Target, a carrier domain-containing protein from Actinomycetes (the sequence may be one domain of it), numbered from its first residue: MTVSELHHDLAGLVVEASDGQISAADALAEPESLGLLGLTSLGYVRLIQAVEHRYGVVVEPDDDVSGLDTVPALADYLHSRGV
Starting antibody, with heavy and light chains each numbered sequentially: VH: EVQLQQSGPELVKPGASVKVSCKASGYPFPFIFLYWVKQNHGESLEWIAYINVADSEPFYNQKFQGKATVTLDKSSSTAFMHLNSLTSEDSAVYYCARIWLLSMFWGQGTLVTVSA VL: QAVVTQESALTTSPGETVTLTCRSSTGITRSDDDYNWVQEKPDHLFSGLIGVGVRAVPGVPARFSGSLTGDKAVLTITGAQTEDEAIYFCALLTDKSVVFGGGTKLTVL

Computed backbone of the complex, before any changes:
Amino acid sequence: MTVSELHHDLAGLVVEASDGQISAADALAEPESLGLLGLTSLGYVRLIQAVEHRYGVVVEPDDDVSGLDTVPALADYLHSRGV
Amino acid sequence: EVQLQQSGPELVKPGASVKVSCKASGYPFPFIFLYWVKQNHGESLEWIAYINVADSEPFYNQKFQGKATVTLDKSSSTAFMHLNSLTSEDSAVYYCARIWLLSMFWGQGTLVTVSA
Amino acid sequence: QAVVTQESALTTSPGETVTLTCRSSTGITRSDDDYNWVQEKPDHLFSGLIGVGVRAVPGVPARFSGSLTGDKAVLTITGAQTEDEAIYFCALLTDKSVVFGGGTKLTVL
Repeated sequence: MTVSELHHDLAGLVVEASDGQISAADALAEPESLGLLGLTSLGYVRLIQAVEHRYGVVVEPDDDVSGLDTVPALADYLHSRGV
Repeated sequence: EVQLQQSGPELVKPGASVKVSCKASGYPFPFIFLYWVKQNHGESLEWIAYINVADSEPFYNQKFQGKATVTLDKSSSTAFMHLNSLTSEDSAVYYCARIWLLSMFWGQGTLVTVSA
Repeated sequence: QAVVTQESALTTSPGETVTLTCRSSTGITRSDDDYNWVQEKPDHLFSGLIGVGVRAVPGVPARFSGSLTGDKAVLTITGAQTEDEAIYFCALLTDKSVVFGGGTKLTVL
């Protein structure tokens, strides 16, 4: 999967995790935090669960995952895990 | 490792105000949401508010609207909760907590005692 | 507003399996069944046990497990130990709130 394809796939997961409150375009464009687009605490849980399911990974409990709050950061994390 | 260090105990008179601090240490301000929780005399827990660290926007339990005000100072990695117009019913231990997918870090608690 | 209900007290013995339950007045919602389990030991020592999605917090002993069954969240301690004597709170995380149960005092004799 190309970097562009991965970013778009992740943006789709953000749309799903936010129940459509966040658009894919806004998710792709956000450079600092999906929380600035209104993603809730529950939305972050849903997003991480969706990422794990979609890509067959387990987000490790001892990782400091507080920075996994943008599409590029999630993509970098997945790349480091062989995705 | 993230630690949440709270300010020390407060003994205040009815009608006074108190400001509890919660400092994150060990790493950059590491959480997306910070929660404030009250532990009552009967040891029950009540959620007071949370604050979204990204935009500093608080959201309050309706029960605590007008009683509590929560704020952030990102430069010092410190969150604050201000309680006004204190009564004996506000005497409790107050906690800040990070709630995140697989971990929940709690501050050590701040005892607030309202006594005539 | 949701009300979260737990047993007020349970007693078990070392080596026994004990289950603690947690129920919301609104029932278990779809993909949003986000119950957390937290242990309080003496001197207000709070430790997370089971996070959202029934995931064990790192370092939590394997005897602690979470599950969702019917309309309730369940904390199971398989082979309880004397150090497990504590108060156990469940918390329901929603979009805009956290609702705590009243806590279960577990005695291990």
Every structure and every outcome below is a computed prediction of binding; none comes from an assay.

Design 1. The starting antibody is the first reference. Its heavy Phe33, in CDR-H1, rests against target Thr40, Ser41 and Tyr44, and its light Asp32, in CDR-L1, forms a salt bridge with target Arg46. Classify the heavy Phe33→Gln / light Asp32→Ser variant as affinity-enhancing, affinity-reducing, or neutral toward the target.
Result: Affinity-reducing, by prediction. Neither new side chain can be placed reliably, so there are no new contacts to read. A likely factor is that polar Gln suits the face of Tyr44 less well than Phe does, but the two swaps can't be separated. The reference stays.

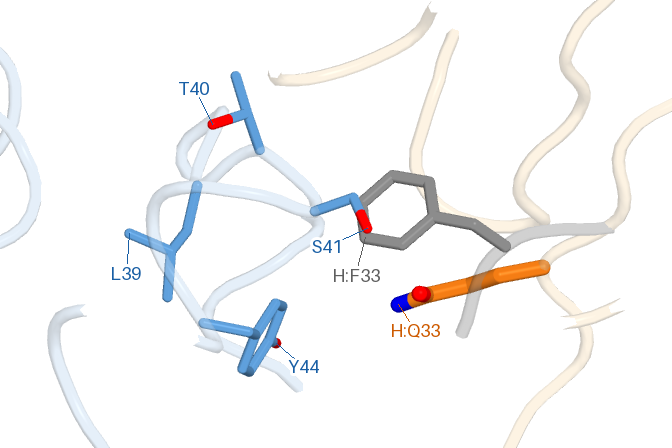
Heavy Phe33→Gln, laid onto the earlier pose, beside target Leu39, Thr40, Ser41 and Tyr44 (old side chain gray, new one orange, target blue). Each close-up shows one of several predicted models, with close polar atoms joined by dashes; a bond that most other predictions lack is treated as absent in the text.

Design 2. Heavy Asn52, in CDR-H2, hydrogen-bonds to the backbone of target Gly35. Heavy Leu102, in CDR-H3, sits against target Pro61, and light Asp34, in CDR-L1, only grazes target Leu42 and Val45. Does heavy Asn52→Glu/Leu102→Trp / light Asp34→Phe bring about stronger binding than the reference?
Result: No; predicted binding matches the reference, which stays. The binder shifts on the target. Phe34 now rests against Leu42, while Glu52 and Trp102 make only glancing contacts. Heavy Ala54 leaves Gly35 and Leu36, and light Asp32 loses its salt bridge with Arg46. The new apolar contact at Leu42 probably offsets some of these losses.

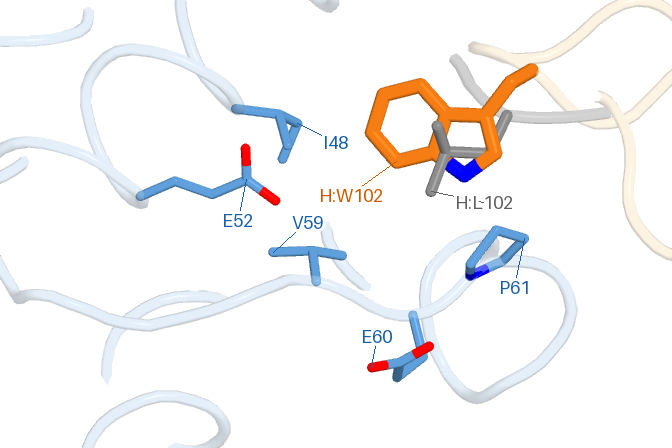
Heavy Leu102→Trp near target Ile48, Glu52, Val59, Glu60 and Pro61.

Design 3. Heavy Tyr35, in CDR-H1, hydrogen-bonds to target Ser41; heavy Arg98, in CDR-H3, just reaches target Ser66. Answer with up, down, or flat: how does heavy Tyr35→Phe/Arg98→Tyr affect binding?
Result: Flat, as modelled, and the reference stays. Neither new side chain holds a steady contact. Nearby, heavy Leu101 moves from Ile48 to Pro61, Leu102 moves from Pro61 to Ile48, and Ser103 reaches Pro61. Phe has no hydroxyl to bond Ser41, so these rearranged contacts may be making up for that loss.

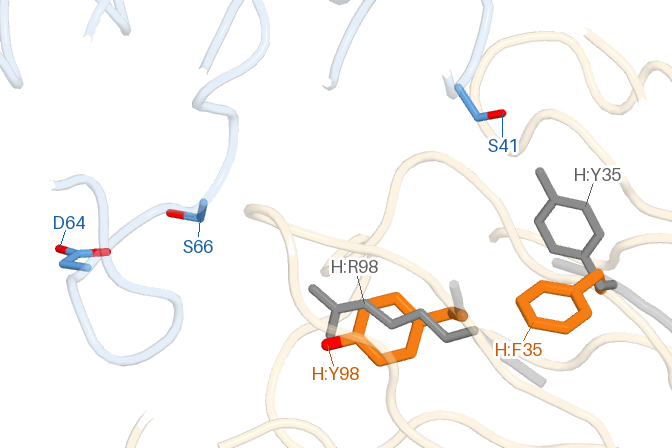
Heavy Tyr35→Phe/Arg98→Tyr with target Ser41, Asp64 and Ser66.

Design 4. Heavy Ile32, in CDR-H1, touches target Ser66 lightly, and light Arg55, in CDR-L2, forms a salt bridge with target Glu52. Is the heavy Ile32→Ala / light Arg55→Gln variant affinity-enhancing, affinity-reducing, or neutral?
Result: Affinity-reducing, by prediction; the reference stays. The model can't settle either new side chain. Gln carries no charge and can't replace the salt bridge to Glu52, which probably contributes, though Ala32 may matter too.

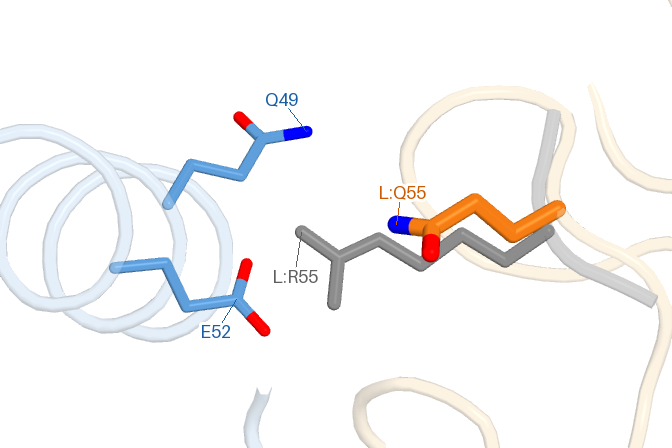
Light Arg55→Gln, laid onto the earlier pose, with target Gln49 and Glu52.

Design 5. Heavy Phe33 and light Arg55 hold the contacts already described, and light Leu93, in CDR-L3, brushes target Ser41. Does heavy Phe33→Ser / light Arg55→Gln/Leu93→Tyr give stronger binding than the reference?
Result: No, predicted binding weakens by a large margin, and the reference stays. None of the three new residues has a dependable position. Small, polar Ser gives up the apolar surface of Phe just as Gln gives up the charge facing Glu52, so the likeliest cause is the combined loss.

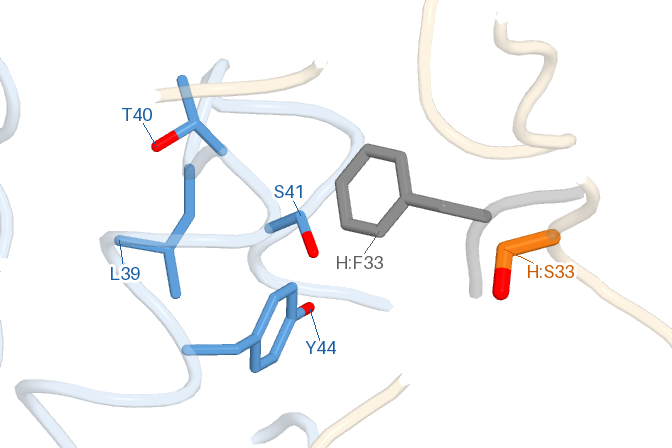
Heavy Phe33→Ser, laid onto the earlier pose, with target Leu39, Thr40, Ser41 and Tyr44.

Design 6. Both residues sit in CDR-L3: light Thr94 skims target Leu42, and light Asp95 lies near target Thr40, Leu42 and Arg46. Up, down, or flat: what does light Thr94→His/Asp95→Thr do to binding?
Result: Down, by prediction, and the reference stays. Neither replacement is placed with confidence. Thr95 removes a negative charge close to Arg46, a plausible reason, but the effect of His94 can't be ruled out.

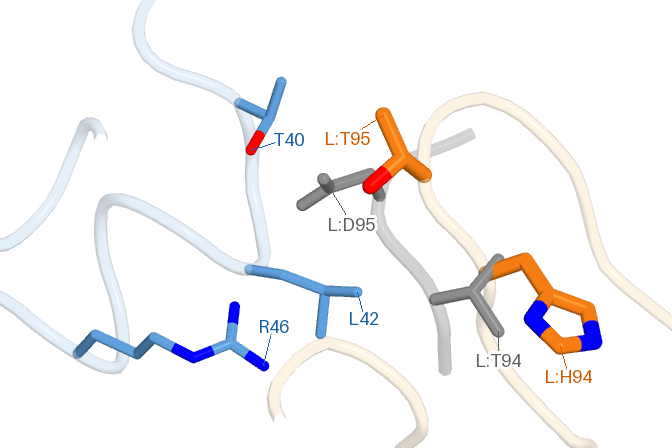
Light Thr94→His/Asp95→Thr with target Thr40, Leu42 and Arg46.

Design 7. The reference still has heavy Phe33 against Thr40, Ser41 and Tyr44, heavy Arg98 at the edge of Ser66, and light Arg55 paired with Glu52. How would you classify heavy Phe33→Tyr/Arg98→Thr / light Arg55→Leu: affinity-enhancing, affinity-reducing, or neutral?
Result: Strongly affinity-reducing, by prediction; the reference stays. No new side chain finds a trustworthy position. Tyr33 keeps an aromatic ring, so losing the ring can't be the explanation here. Leu55 can't pair with the charge on Glu52, which is one likely contributor among three swaps.

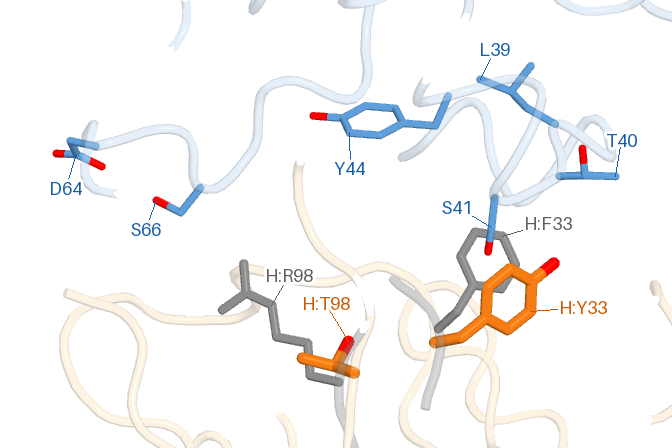
Heavy Phe33→Tyr/Arg98→Thr with target Leu39, Thr40, Ser41, Tyr44, Asp64 and Ser66.

Design 8. Heavy Ile32 touches Ser66 lightly, light Asp32 pairs with Arg46, and light Asp95 lies close to the same arginine. Does heavy Ile32→Val / light Asp32→Asn/Asp95→Ser lead to stronger binding than the reference?
Result: No, binding is predicted to weaken, and the reference stays. The new residues can't be located reliably. Two negative charges near Arg46 disappear at once, which may leave it without a partner.

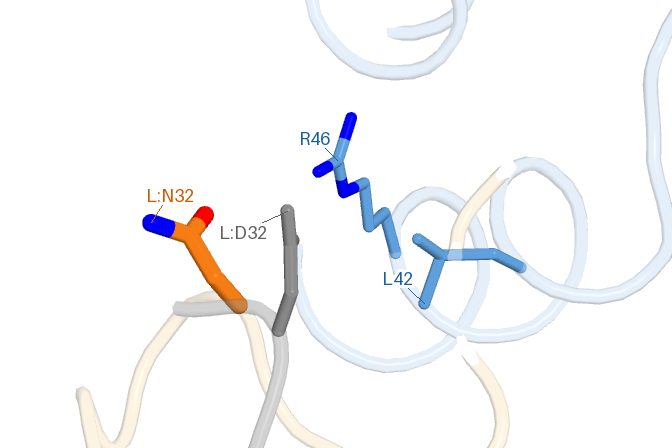
Light Asp32→Asn with target Leu42 and Arg46.

Design 9. Two CDR-H1 residues change together: heavy Phe33, against Thr40, Ser41 and Tyr44, and heavy Tyr35, hydrogen-bonded to Ser41. Up, down, or flat: how does heavy Phe33→Val/Tyr35→Phe affect binding?
Result: Down, by prediction; the reference stays. Neither new side chain has a settled pose. Tyr35→Phe is also part of Design 3, which comes out flat, so suspicion falls on the smaller, ringless Val33, without proof.

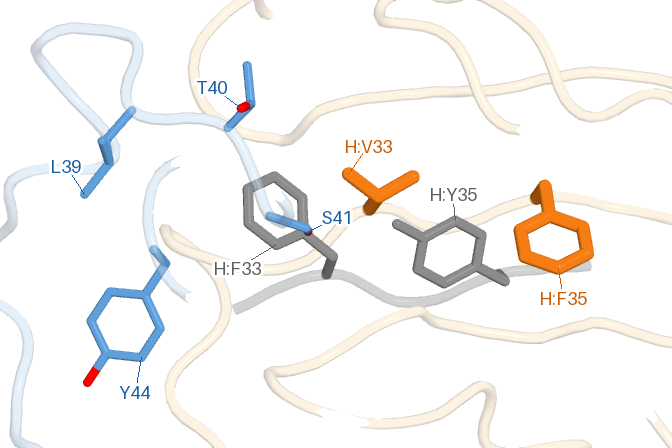
Heavy Phe33→Val/Tyr35→Phe with target Leu39, Thr40, Ser41 and Tyr44.

Design 10. Heavy Asp55, in CDR-H2, comes near target Gly35 and Leu36 without firm contact, and light Asp32 pairs with Arg46. Classify heavy Asp55→Glu / light Asp32→Glu as affinity-enhancing, affinity-reducing, or neutral.
Result: Affinity-reducing, by prediction, so the reference stays. The model gives no reliable position for either Glu. Both swaps keep the negative charge and lengthen the side chain, so size is the likelier problem, at one site or both.

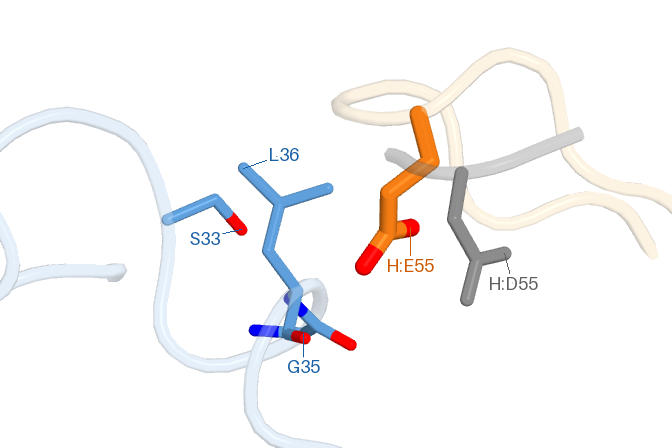
Heavy Asp55→Glu with target Ser33, Gly35 and Leu36.

Design 11. Heavy Asn52 hydrogen-bonds to the backbone of Gly35, and light Asp95 lies near Thr40, Leu42 and Arg46. Is binding stronger than the reference with heavy Asn52→Ser / light Asp95→Asn?
Result: No, it is predicted to be weaker, and the reference stays. Neither new residue is placed with confidence. Asn95 is close to Asp in size but uncharged, so the lost attraction to Arg46 may contribute, as may the shorter Ser52.

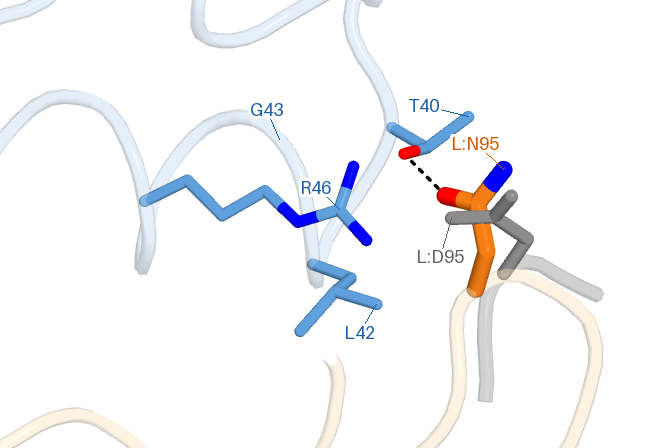
Light Asp95→Asn with target Thr40, Leu42, Gly43 and Arg46.

Design 12. Heavy Phe29, in CDR-H1, has no steady target contact. Heavy Asp55 hovers near Gly35 and Leu36, and heavy Leu102 rests against Pro61. Up, down, or flat: what is the effect of heavy Phe29→Tyr/Asp55→Asn/Leu102→Trp?
Result: Up, by a large predicted margin. All three swaps carry forward into a new reference. Asn55 hydrogen-bonds to the backbone of Gly35 and rests on Leu36, Trp102 lies against Val59 and Val65, and Tyr29 still makes no steady contact. Trp offers more apolar surface to the valines, a likely help, yet the same swap sits in the flat Design 2, so its company seems to matter.

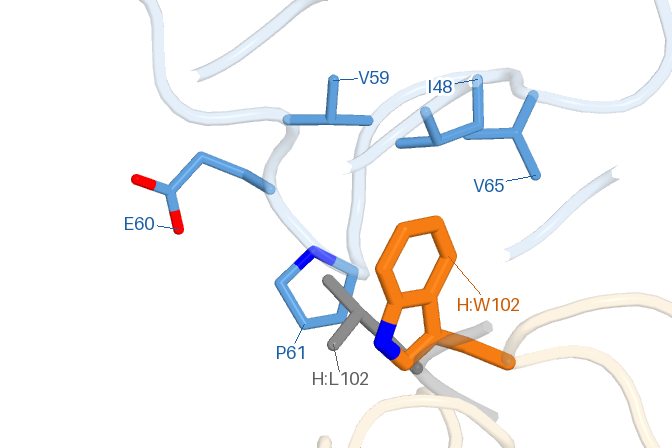
Heavy Leu102→Trp with target Ile48, Val59, Glu60, Pro61 and Val65.

Design 13. In the new reference, heavy Phe31, in CDR-H1, has no steady contact, while light Val52, in CDR-L2, rests against target Val45. Classify heavy Phe31→Ile / light Val52→Pro: affinity-enhancing, affinity-reducing, or neutral?
Result: Affinity-enhancing, by prediction, and both swaps join the reference. Pro52 keeps the contact with Val45, Ile31 makes no steady one, and light Asp34 now settles against Leu42. These small changes don't really explain the gain.

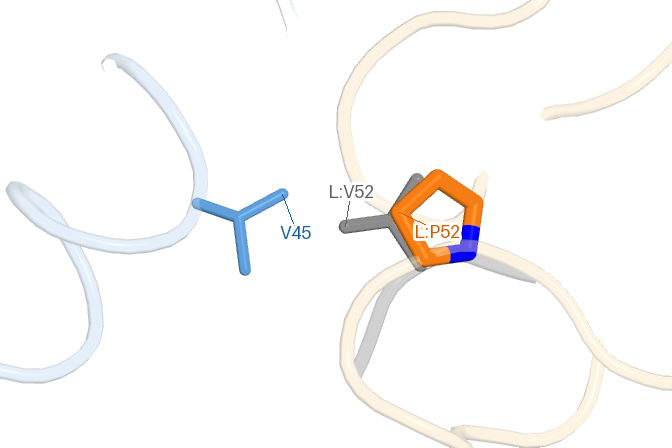
Light Val52→Pro with target Val45.

Design 14. Heavy Ile32 now rests on Tyr44, while light Leu93 and Thr94 both graze Leu42. Does heavy Ile32→Leu / light Leu93→Tyr/Thr94→Val bring stronger binding than the reference?
Result: No; predicted binding is level with the reference, which stays. Leu32 loses its steady contact, and Tyr93 and Val94 still only graze Leu42. Heavy Tyr35 gains a hydrogen bond to Ser41, but light Asp34 leaves Leu42, light Asp95 leaves Thr40, and light Arg30 moves against the like-charged Arg46. Gains and losses probably cancel.

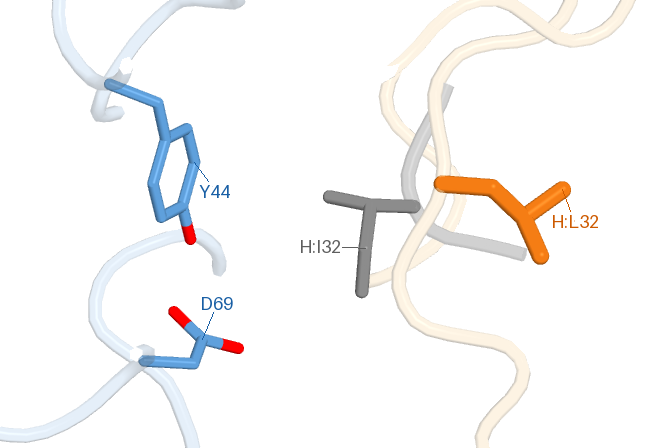
Heavy Ile32→Leu with target Tyr44 and Asp69.

Design 15. Light Asp32 forms a salt bridge with Arg46, and light Asp34 sits against Leu42. Up, down, or flat: how does light Asp32→Asn/Asp34→Phe affect binding?
Result: Up, by prediction, and both swaps carry forward. Phe34 covers Leu42, Val45 and Arg46, while Asn32 has only loose contact with Asp19, Leu42 and Arg46. Heavy Pro30 reaches Val65 and light Pro52 reaches Leu42, though heavy Ile32 leaves Tyr44. The broad apolar surface of Phe34 probably outweighs the lost salt bridge.

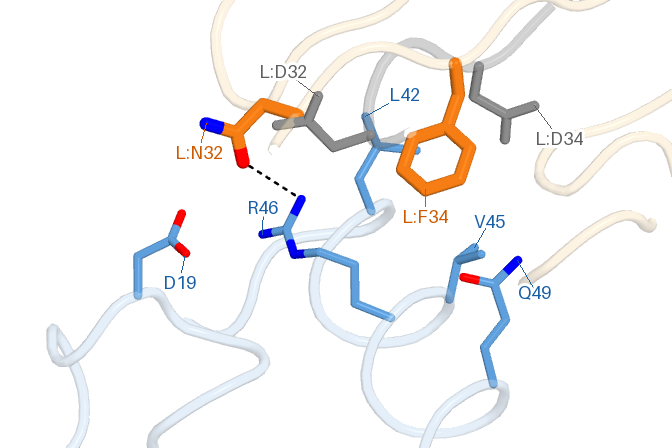
Light Asp32→Asn/Asp34→Phe with target Asp19, Leu42, Val45, Arg46 and Gln49.

Design 16. Heavy Tyr29 skims target Asp62, Asp63 and Val65, and heavy Trp100, in CDR-H3, rests against Tyr44, Val65 and Leu68. Classify heavy Tyr29→Asn/Trp100→Lys as affinity-enhancing, affinity-reducing, or neutral.
Result: Neutral, by prediction; the reference stays. Lys100 keeps only Val65, and Asn29 grazes Ser66. Heavy Pro30 and Ala54 lose Val65 and Leu36, but heavy Ile31 reaches Tyr44, Ser66 and Asp69, which may compensate.

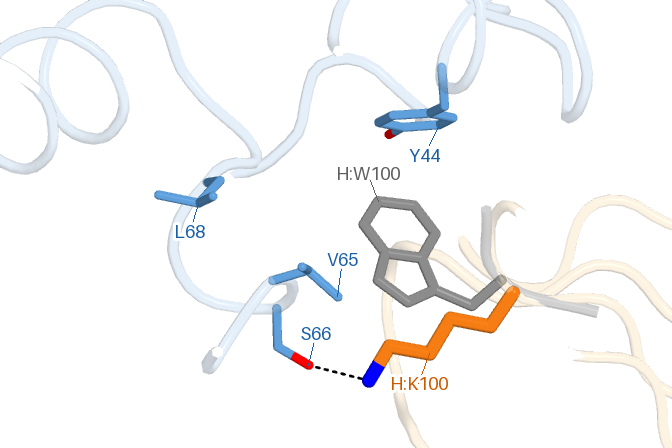
Heavy Trp100→Lys with target Tyr44, Val65, Ser66 and Leu68.

Design 17. Three CDR-H1 residues change: heavy Tyr29, skimming Asp62, Asp63 and Val65; heavy Pro30, against Val65; and heavy Phe33, against Thr40, Ser41 and Tyr44. Does heavy Tyr29→Arg/Pro30→Ala/Phe33→Ala yield stronger binding than the reference?
Result: No; predicted binding matches the reference, which stays. The three new residues make only slight contacts: Arg29 with Ser66, Gly67 and Asp69, Ala30 with Asp69, and Ala33 with Ser41. Heavy Asn52 loses its bond to Gly35 and Ala54 leaves Leu36. Ile31 now meets Leu34, Gly35 and Leu39, and this apolar contact may make up the difference.

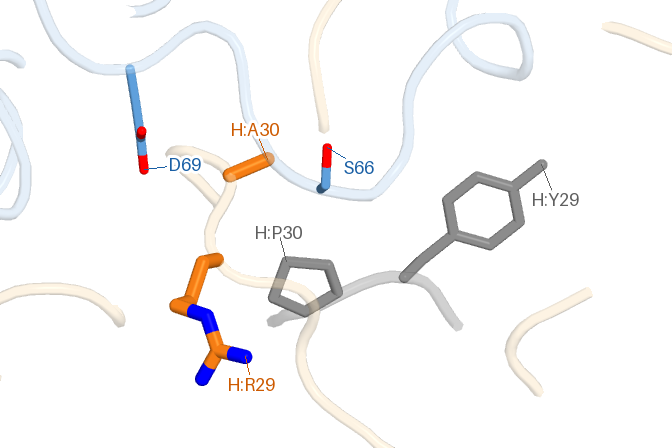
Heavy Tyr29→Arg/Pro30→Ala with target Ser66 and Asp69, the old binder laid onto the new pose.

The overall best is Design 15, predicted to bind far better than the starting antibody. It carries heavy Phe29→Tyr/Phe31→Ile/Asp55→Asn/Leu102→Trp and light Asp32→Asn/Asp34→Phe/Val52→Pro: VH: EVQLQQSGPELVKPGASVKVSCKASGYPYPIIFLYWVKQNHGESLEWIAYINVANSEPFYNQKFQGKATVTLDKSSSTAFMHLNSLTSEDSAVYYCARIWLWSMFWGQGTLVTVSA VL: QAVVTQESALTTSPGETVTLTCRSSTGITRSNDFYNWVQEKPDHLFSGLIGPGVRAVPGVPARFSGSLTGDKAVLTITGAQTEDEAIYFCALLTDKSVVFGGGTKLTVL

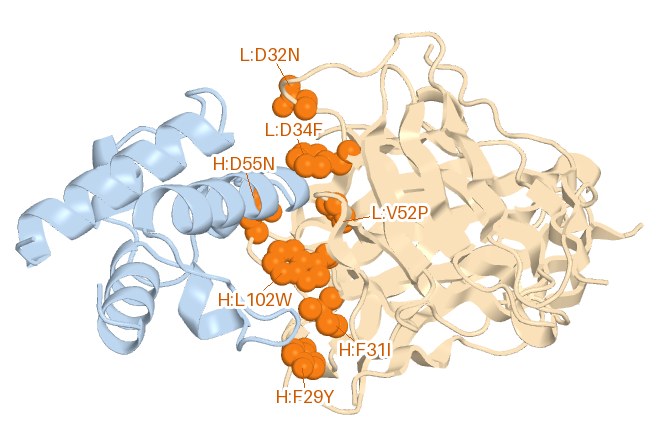
The whole complex, target pale blue and binder pale orange, with the side chains that differ from the start as orange spheres.

What does this target want from a binder? No swap is tried alone, so these lessons are what the predictions favor, not proofs.

Across the middle of the site, they favor broad apolar and aromatic side chains. In the best design, heavy Phe33 meets Thr40, Ser41 and Tyr44; Trp100 meets Tyr44, Val65 and Leu68; Leu101 meets Tyr44, Val45 and Ile48; and Trp102 meets Ile48 and Pro61. Gln, Ser, Tyr and Val at heavy 33 all appear in weaker designs, but Ala33 and Lys100 appear in flat ones, so neither Phe33 nor Trp100 is shown to be essential.

On the light chain, Phe34 and Pro52 suit the apolar patch at Leu42 and Val45. At the Gly35 and Leu36 edge, a compact amide looks best: Asn55 belongs to the largest gain, while Glu55 belongs to a loss. Asn52 bonds to the Gly35 backbone, though Glu52 in its place comes out flat in company.

Charge needs matching. Keep light Arg55 facing Glu52, and light Asp95 near Arg46; every replacement tried at either position falls in a weaker design. Light Asp32 seems dispensable once Phe34 is present. Avoid removing several charges around Arg46 together, and avoid trading the central apolar surface for small or polar side chains unless other contacts can take over.